Mutations in an antibody Fv against a Pseudomonas HPt domain-containing protein

The target is an HPt domain-containing protein from Pseudomonas.

Target sequence: MIDRMTHIIDELQALTGGDITLTRRLLEEVLRNCALDCENLLAIAPDDHPGMLDIAHRINGAARIVQARAVYEACQVLEASDPHDDLRPGRDALHLALVQLQTDLQRTLAKLDE

Starting Fv: VH: QVQLQESGPGLVKPSETLSLTCTVSGFSISSSDLHWVRQAPGKGLEWLGVILIFGFAYYNTPFTSRLTISVDTSKNQFSLKLSSVTAADTAVYYCAREYFDYFDHWGQGTLVTVSS VL: EIVLTQSPDFQSVTPKEKVTITCRASQSVSKNLHWYQQKPDQSPKLLIKHASTLQSGIPSRFSGSGSGTDFTLTINSLEAEDAATYYCQQGYLFPVTFGQGTKLEIK

This is the structural model for those sequences.
Amino acid sequence: MIDRMTHIIDELQALTGGDITLTRRLLEEVLRNCALDCENLLAIAPDDHPGMLDIAHRINGAARIVQARAVYEACQVLEASDPHDDLRPGRDALHLALVQLQTDLQRTLAKLDE
Amino acid sequence: QVQLQESGPGLVKPSETLSLTCTVSGFSISSSDLHWVRQAPGKGLEWLGVILIFGFAYYNTPFTSRLTISVDTSKNQFSLKLSSVTAADTAVYYCAREYFDYFDHWGQGTLVTVSS
Amino acid sequence: EIVLTQSPDFQSVTPKEKVTITCRASQSVSKNLHWYQQKPDQSPKLLIKHASTLQSGIPSRFSGSGSGTDFTLTINSLEAEDAATYYCQQGYLFPVTFGQGTKLEIK
Repeated sequence: MIDRMTHIIDELQALTGGDITLTRRLLEEVLRNCALDCENLLAIAPDDHPGMLDIAHRINGAARIVQARAVYEACQVLEASDPHDDLRPGRDALHLALVQLQTDLQRTLAKLDE
Repeated sequence: QVQLQESGPGLVKPSETLSLTCTVSGFSISSSDLHWVRQAPGKGLEWLGVILIFGFAYYNTPFTSRLTISVDTSKNQFSLKLSSVTAADTAVYYCAREYFDYFDHWGQGTLVTVSS
Repeated sequence: EIVLTQSPDFQSVTPKEKVTITCRASQSVSKNLHWYQQKPDQSPKLLIKHASTLQSGIPSRFSGSGSGTDFTLTINSLEAEDAATYYCQQGYLFPVTFGQGTKLEIK
């Protein structure tokens, strides 16, 4: 947990060249997009395989930047799914991982403000 | 339908800045992570960096001081600038679209020669 | 950085034979290993994604296997058009990396 917050800060600072103002703005942007994706994920019909892949692809990019492995791996499971699979287990696993990531990002933002 | 096309000068002088543009069609630039990859003559593929959906760039370590990747959403284009070039930067430069973590579409590539 | 090492670097092969190319990762990439074909003067073309999933439009004589650190691309019954350079790629962690390539020529 503590290691995950420090890791997120370090990854984002690598992207911003150590600029703390830009790091904060990037963190806020990643958090905002994560929150939108979480809501959009719940709105996708369980049998809408193309829609599920599109949102998983979007989520996957952000997860790699902050190395949120649980989110990344859940996205990969959905990417590999067959259109006729029951998508609910994969969707629910991704949603749970994404909620945890949102929590981590919020805590990281609070830590950065200290 | 999905297409990527590199453009820019084919010849650049040493110490100057290499500048390339990738024009995309068949999808919105804001919907995909977009990458630059290069290949020196007779050599393998070398990843340079990515511009992410939300507009931030990540660069391969050897290039962090010289490389800038940027996007112009109004033109559906993204670009590469590599400063202080040497002969070692002579290569075919590709732009590529990422889906999940693999490249499903590539531009046809453009050769850039660094020479006096 | 995850280093991908391909074997062999070069192979001269007879048509209709089976060809096997390997890719070894310096650390686990799970199944996030992809294969590309590049013919002379052309851009790379995706063949196999996620170790074993054939990309749409790719002939079934191509197949992939593996997980973790050891991966294999197989061409069953090689055809003349398969003369090309083959690359493995991982996107599991940044930076994205490629293997050094395997060049296949027809005898």

All structures and binding changes described here are computed predictions, not experimental observations.

1. The first round changes F to S at heavy-chain position 100, in CDR-H3 (numbering is sequential along each chain). The phenylalanine lies against target A56, H57, N60, C75 and E79, and its backbone hydrogen-bonds to target H57, N60 and R64. Introducing serine lowers the predicted affinity, so the starting design remains the incumbent. The variant cannot be placed reliably on the target, but a small polar side chain probably leaves bare much of the surface that the ring covers.

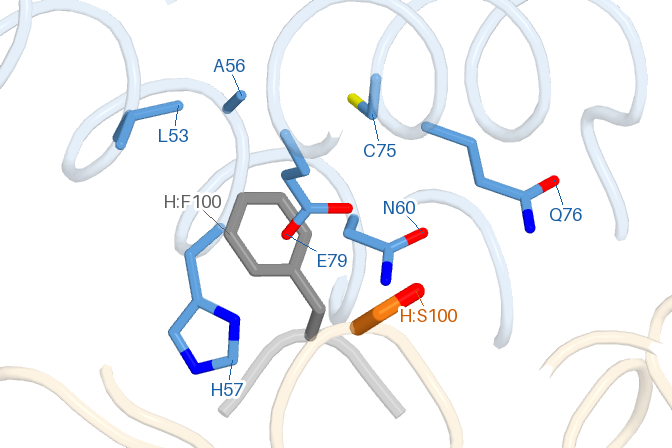
F to S at heavy-chain position 100, with the old side chain in gray, the new one in orange and target residues, including A56, H57, N60, C75 and E79, in blue. Dashes in these pictures mark polar contacts in a single prediction; the text counts only contacts that most of the models share.

2. This round changes F to T at heavy-chain position 54, in CDR-H2, where the ring touches target L26, E29, V30, A62 and I65. Applied to the incumbent, the mutation is predicted to be detrimental to binding. There is no dependable model of the new contacts. Threonine is likely too short and polar to span this largely hydrophobic patch.

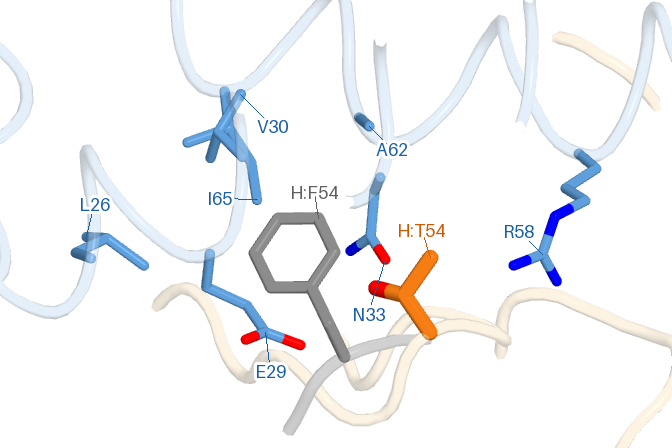
F to T at heavy-chain position 54, beside target L26, E29, V30, A62 and I65.

3. The mutation is F to Q at heavy-chain position 100, replacing the ring that sits among target H57, N60 and C75. Predicted affinity declines from that of the incumbent. The variant's binding geometry is uncertain. Glutamine reaches farther than serine, but its flexible, polar side chain is presumably a poor substitute for a broad nonpolar face.

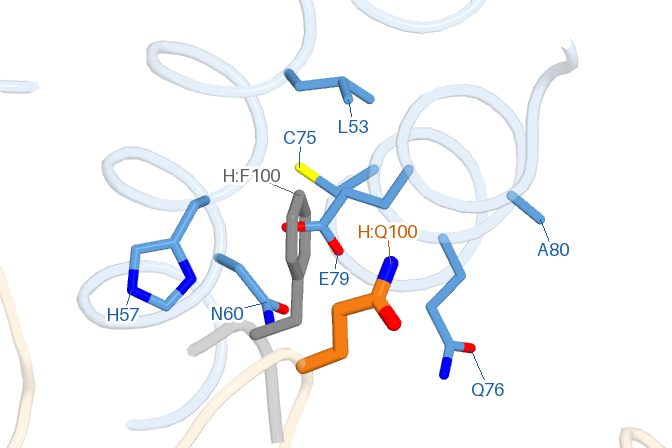
F to Q at heavy-chain position 100, with target H57, N60, C75, Q76 and E79.

4. Next comes F to M at heavy-chain position 56, a CDR-H2 residue resting on target L22 and L26. The prediction flags affinity as down, and the phenylalanine stays. Methionine's contacts cannot be assigned with confidence. Since it is also hydrophobic, the result suggests that the shape or rigidity of the ring matters against these leucines.

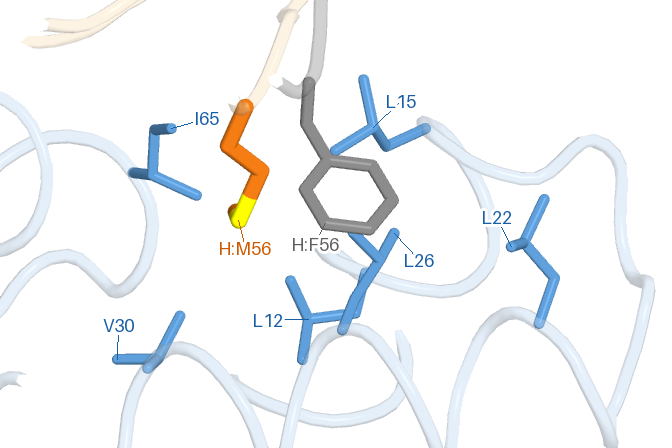
F to M at heavy-chain position 56, near target L15, L22 and L26.

5. This round tries F to H at heavy-chain position 100, exchanging the ring against target A56, H57 and C75 for another aromatic. Built from the incumbent, the variant is predicted to be the weaker binder. No trustworthy structure emerges. Histidine is smaller and more polar than phenylalanine, so aromatic character alone appears insufficient here.

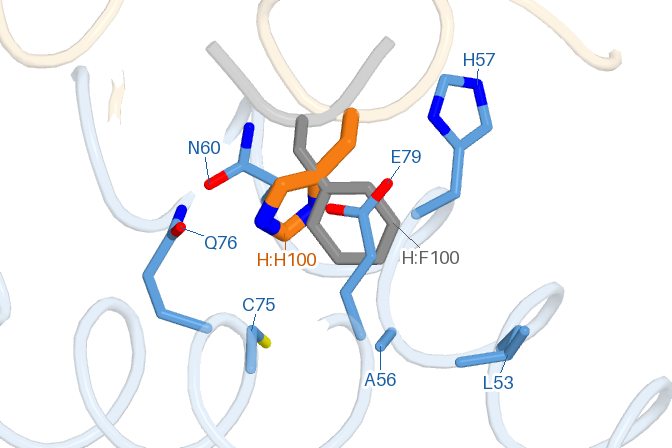
F to H at heavy-chain position 100, among target A56, H57, N60, C75 and E79.

6. The mutation is A to I at heavy-chain position 57, in CDR-H2, where alanine only grazes target L15. If the binder acquires isoleucine, the complex is expected to be less stable. The new arrangement is unresolved, and the old contact does not explain the loss. A bulky, beta-branched residue might disturb the loop that presents heavy-chain F56 and Y58.

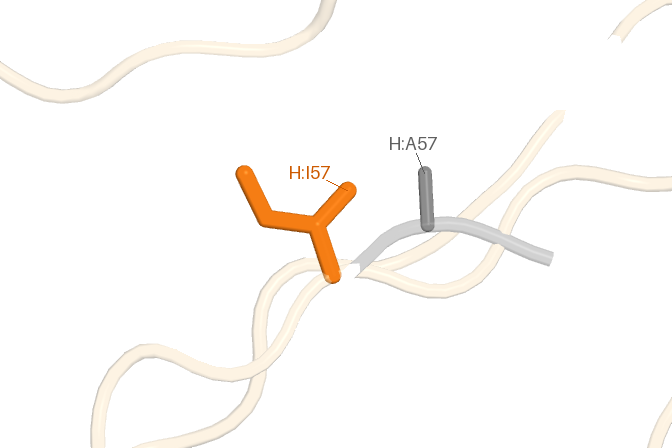
A to I at heavy-chain position 57, with no target residue near enough to be drawn.

7. In CDR-H1, the change is S to T at heavy-chain position 31, which makes marginal contact with target H57. Introducing threonine keeps predicted affinity about the same, and the incumbent retains serine. Threonine's contact with H57 is just as slight, so the extra methyl group seems to find little to bury.

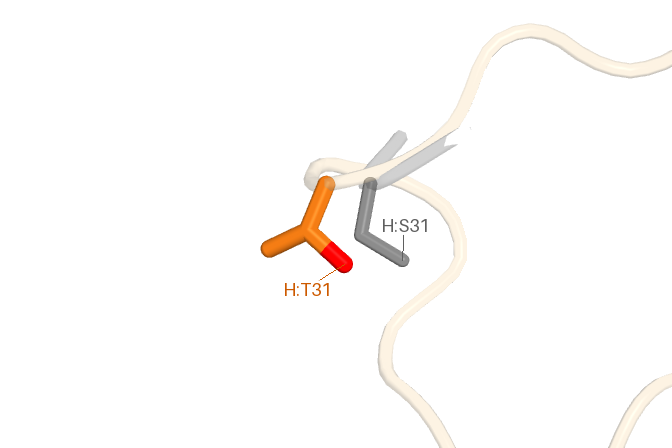
S to T at heavy-chain position 31, with no target residue within drawing range.

8. This round changes F to R at heavy-chain position 56, removing the ring that covers target L22 and L26. In this binder, the mutation is predicted to harm binding. Where the arginine settles is unclear, but a charged group is costly to strip of water, and leucines would offer it no compensating partner.

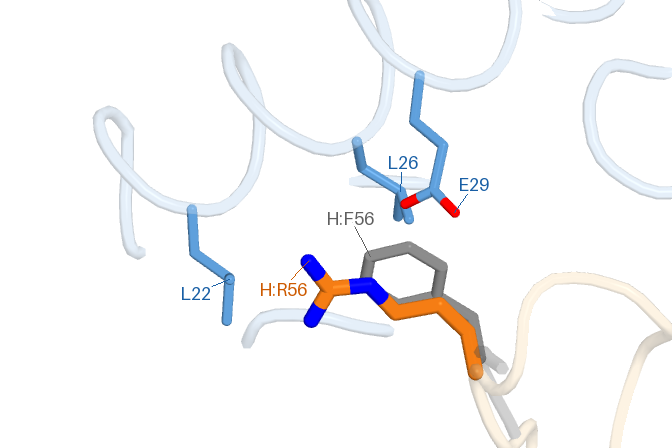
F to R at heavy-chain position 56, alongside target L22, L26 and E29.

9. The mutation F to Y at heavy-chain position 56 adds a hydroxyl to the same ring on target L22 and L26. Computed affinity falls below the incumbent's. The modelled complex is too uncertain to show why. The hydroxyl may crowd the site or be buried without a partner, which would fit a preference for a plain nonpolar ring over methionine and arginine as well.

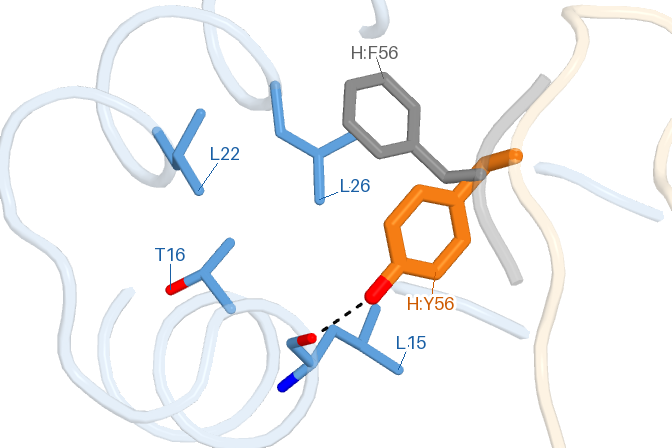
F to Y at heavy-chain position 56, with target L15, T16, L22 and L26.

10. The change is F to R at heavy-chain position 100, whose contacts include the acidic target E79 as well as A56 and C75. The affinity prediction points down, and the starting design is still the incumbent. The variant has no reliable bound structure. Arginine could in principle pair with E79, but any such attraction apparently fails to repay the loss of ring packing.

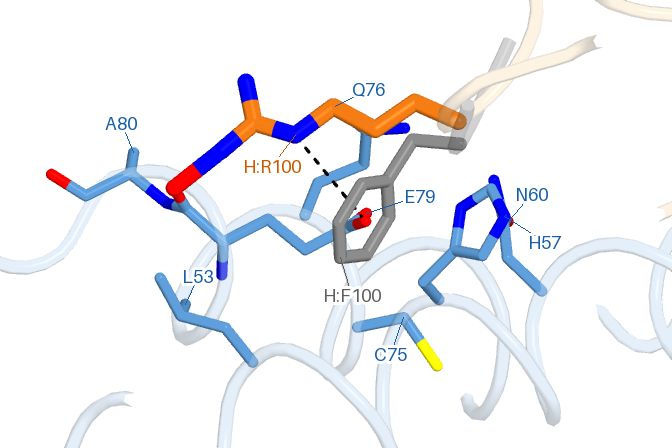
F to R at heavy-chain position 100, near target H57, N60, C75, E79 and A80.

11. This round changes S to Y at heavy-chain position 32, in CDR-H1, where serine scarcely reaches target H57. Built from the incumbent, the variant is predicted to be a far stronger binder and takes its place. The tyrosine packs against H57, and the backbone of heavy-chain S31 gains a hydrogen bond to the same histidine. The larger side chain probably fills unused space and may steady the loop in a position suited to that bond.

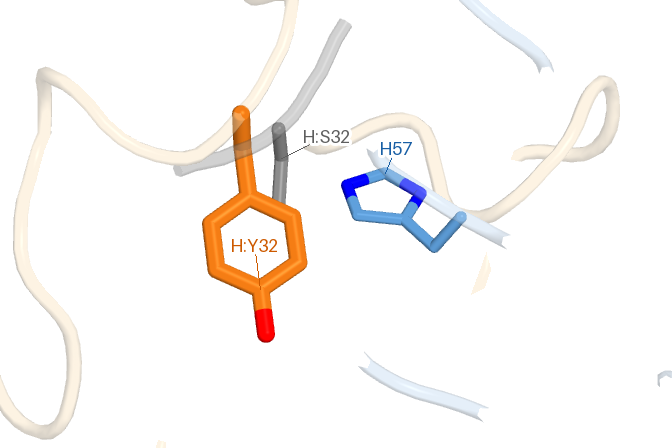
S to Y at heavy-chain position 32, next to target H57.

12. With heavy-chain Y32 carried forward, the mutation is Y to R at heavy-chain position 58, a CDR-H2 residue lying against target L15. With arginine there, the complex is expected to be about as stable as before, so the incumbent stands. The arginine keeps the L15 contact and forms a salt bridge with target E11. Heavy-chain L52 also picks up target L15, while light-chain N32 loses its packing against target Y72. These changes may offset one another, and a salt bridge often yields little net energy when water competes for the charges.

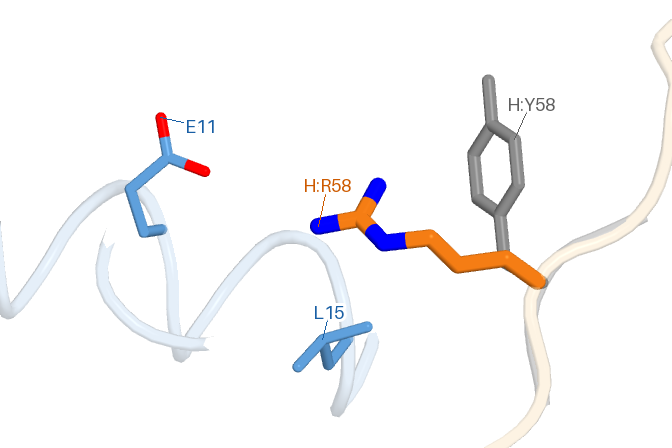
Y to R at heavy-chain position 58, with target E11 and L15 and the old binder superimposed on the new pose.

13. The mutation D to K at heavy-chain position 101 reverses the charge of a CDR-H3 residue that hydrogen-bonds to target Y72. Introducing lysine sharply lowers predicted affinity, and the aspartate is retained. The new contacts cannot be established. Lysine cannot accept a hydrogen bond as the carboxylate does, and it may also be repelled by nearby target R64.

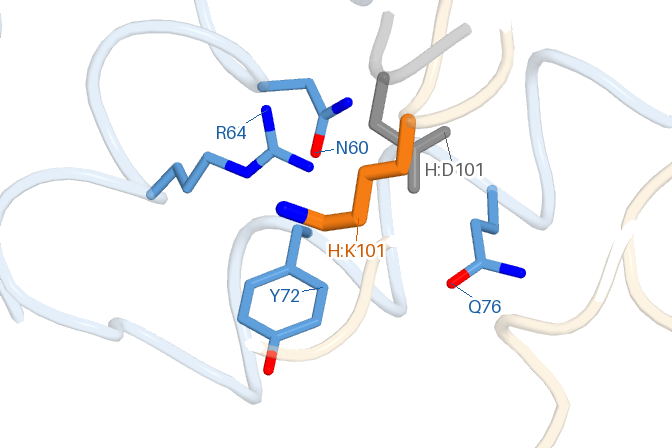
D to K at heavy-chain position 101, among target N60, R64, Y72 and Q76.

14. This round changes D to F at heavy-chain position 33, in CDR-H1, where aspartate forms a salt bridge with target R64. Applied to the incumbent, the mutation is predicted to benefit binding, and it is carried forward. The salt bridge gives way to ring contacts with target G61 and I65. CDR-H2 contacts shift too: heavy-chain I53 gains target L26, E29 and V30, while heavy-chain L52 and F54 lose target I65. Glycine leaves room on a helix surface for a ring, and this packing plausibly outweighs the lost ion pair, especially as heavy-chain E98 still pairs with target R64.

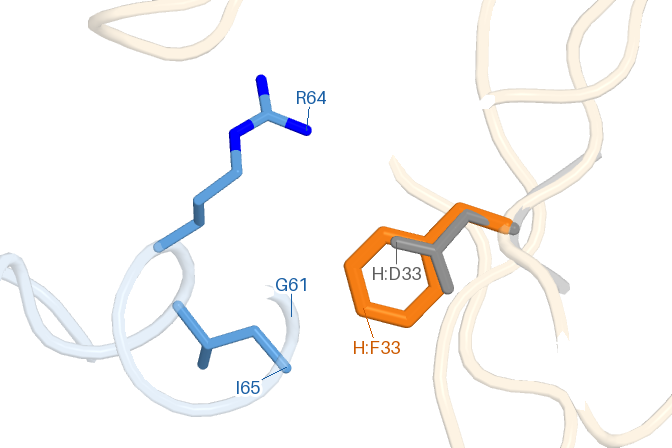
D to F at heavy-chain position 33, beside target G61, R64 and I65.

15. On the incumbent carrying heavy-chain Y32 and F33, the mutation is again F to R at heavy-chain position 100. The phenylalanine still contacts target A56, H57, N60, C75 and E79, with backbone hydrogen bonds to H57 and N60. Predicted affinity shows a steep decline from the incumbent. No credible placement is obtained, but the CDR-H1 mutations do not appear to make this ring dispensable.

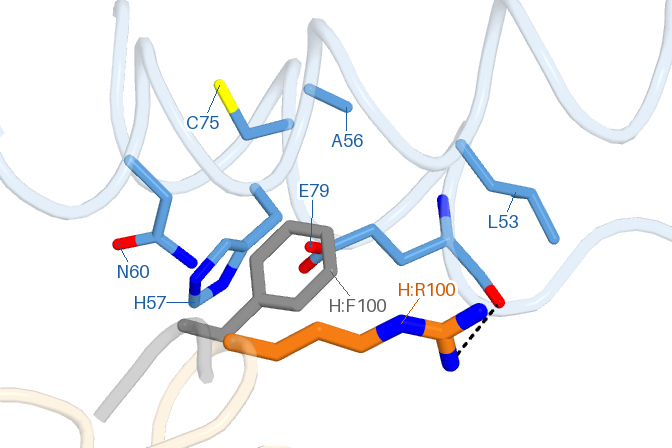
F to R at heavy-chain position 100, with target L53, A56, H57, N60, C75 and E79.

16. The mutation is F to N at heavy-chain position 100, taking the same ring away from target A56, H57, N60, C75 and E79. The prediction marks affinity as far lower, and the incumbent is unchanged. Asparagine's contacts are uncertain. Like the other replacements here, it is more polar than phenylalanine and probably cannot reproduce its packing.

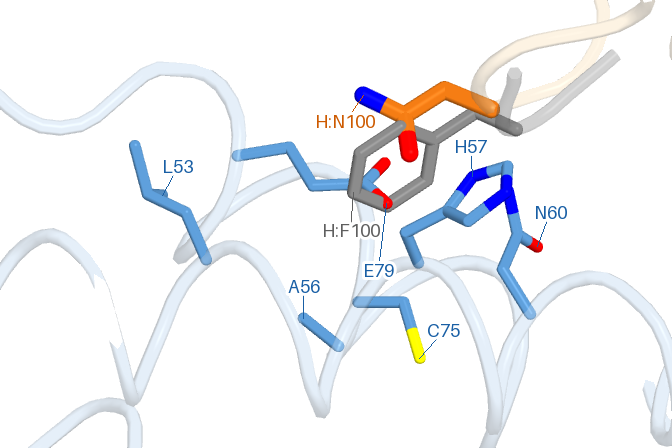
F to N at heavy-chain position 100, among target L53, A56, H57, N60, C75 and E79.

The best design overall is the round 14 variant, which combines S to Y at heavy-chain position 32 with D to F at heavy-chain position 33. It is predicted to bind far better than the starting design, and its interface is modelled with confidence.

Final Fv: VH: QVQLQESGPGLVKPSETLSLTCTVSGFSISSYFLHWVRQAPGKGLEWLGVILIFGFAYYNTPFTSRLTISVDTSKNQFSLKLSSVTAADTAVYYCAREYFDYFDHWGQGTLVTVSS VL: EIVLTQSPDFQSVTPKEKVTITCRASQSVSKNLHWYQQKPDQSPKLLIKHASTLQSGIPSRFSGSGSGTDFTLTINSLEAEDAATYYCQQGYLFPVTFGQGTKLEIK

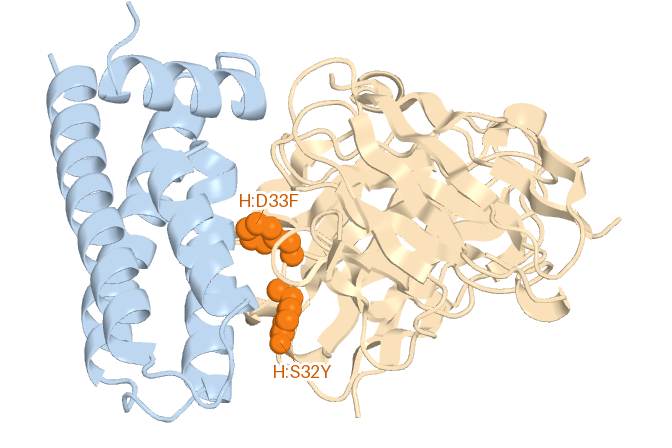
The whole final complex, with the target in pale blue, the binder in pale orange and the changed side chains, heavy-chain Y32 and F33, as orange spheres.

The predictions favor aromatic side chains laid against the target's helices. Heavy-chain position 100 does best with phenylalanine against target A56, H57, N60, C75 and E79, ahead of serine, glutamine, histidine, arginine and asparagine. Heavy-chain positions 54 and 56 also favor phenylalanine, on the patch around target L26, and at 56 even methionine and tyrosine fall short. In CDR-H1, the preference is for tyrosine at heavy-chain position 32 against target H57 and phenylalanine at 33 against target G61 and I65, although each is compared only with the starting residue.

Polar contacts accompany this packing. In the final model, target R64 pairs with heavy-chain E98, hydrogen-bonds to the backbone of light-chain G91 and touches heavy-chain D101, which no longer bonds to target Y72. Target E79 takes hydrogen bonds from heavy-chain Y102 and light-chain H50. Of these binder positions only 101 is varied, so the importance of the others rests on the modelled structure alone.

The predictions argue against small, polar or charged replacements for heavy-chain F54, F56 and F100, against lysine at heavy-chain position 101, and against isoleucine at heavy-chain position 57. Threonine at heavy-chain position 31 and arginine at 58 are tolerated without clear gain. A salt bridge alone is a poor guide here: adding one to target E11 leaves predicted affinity about level, while trading one with target R64 for ring packing raises it.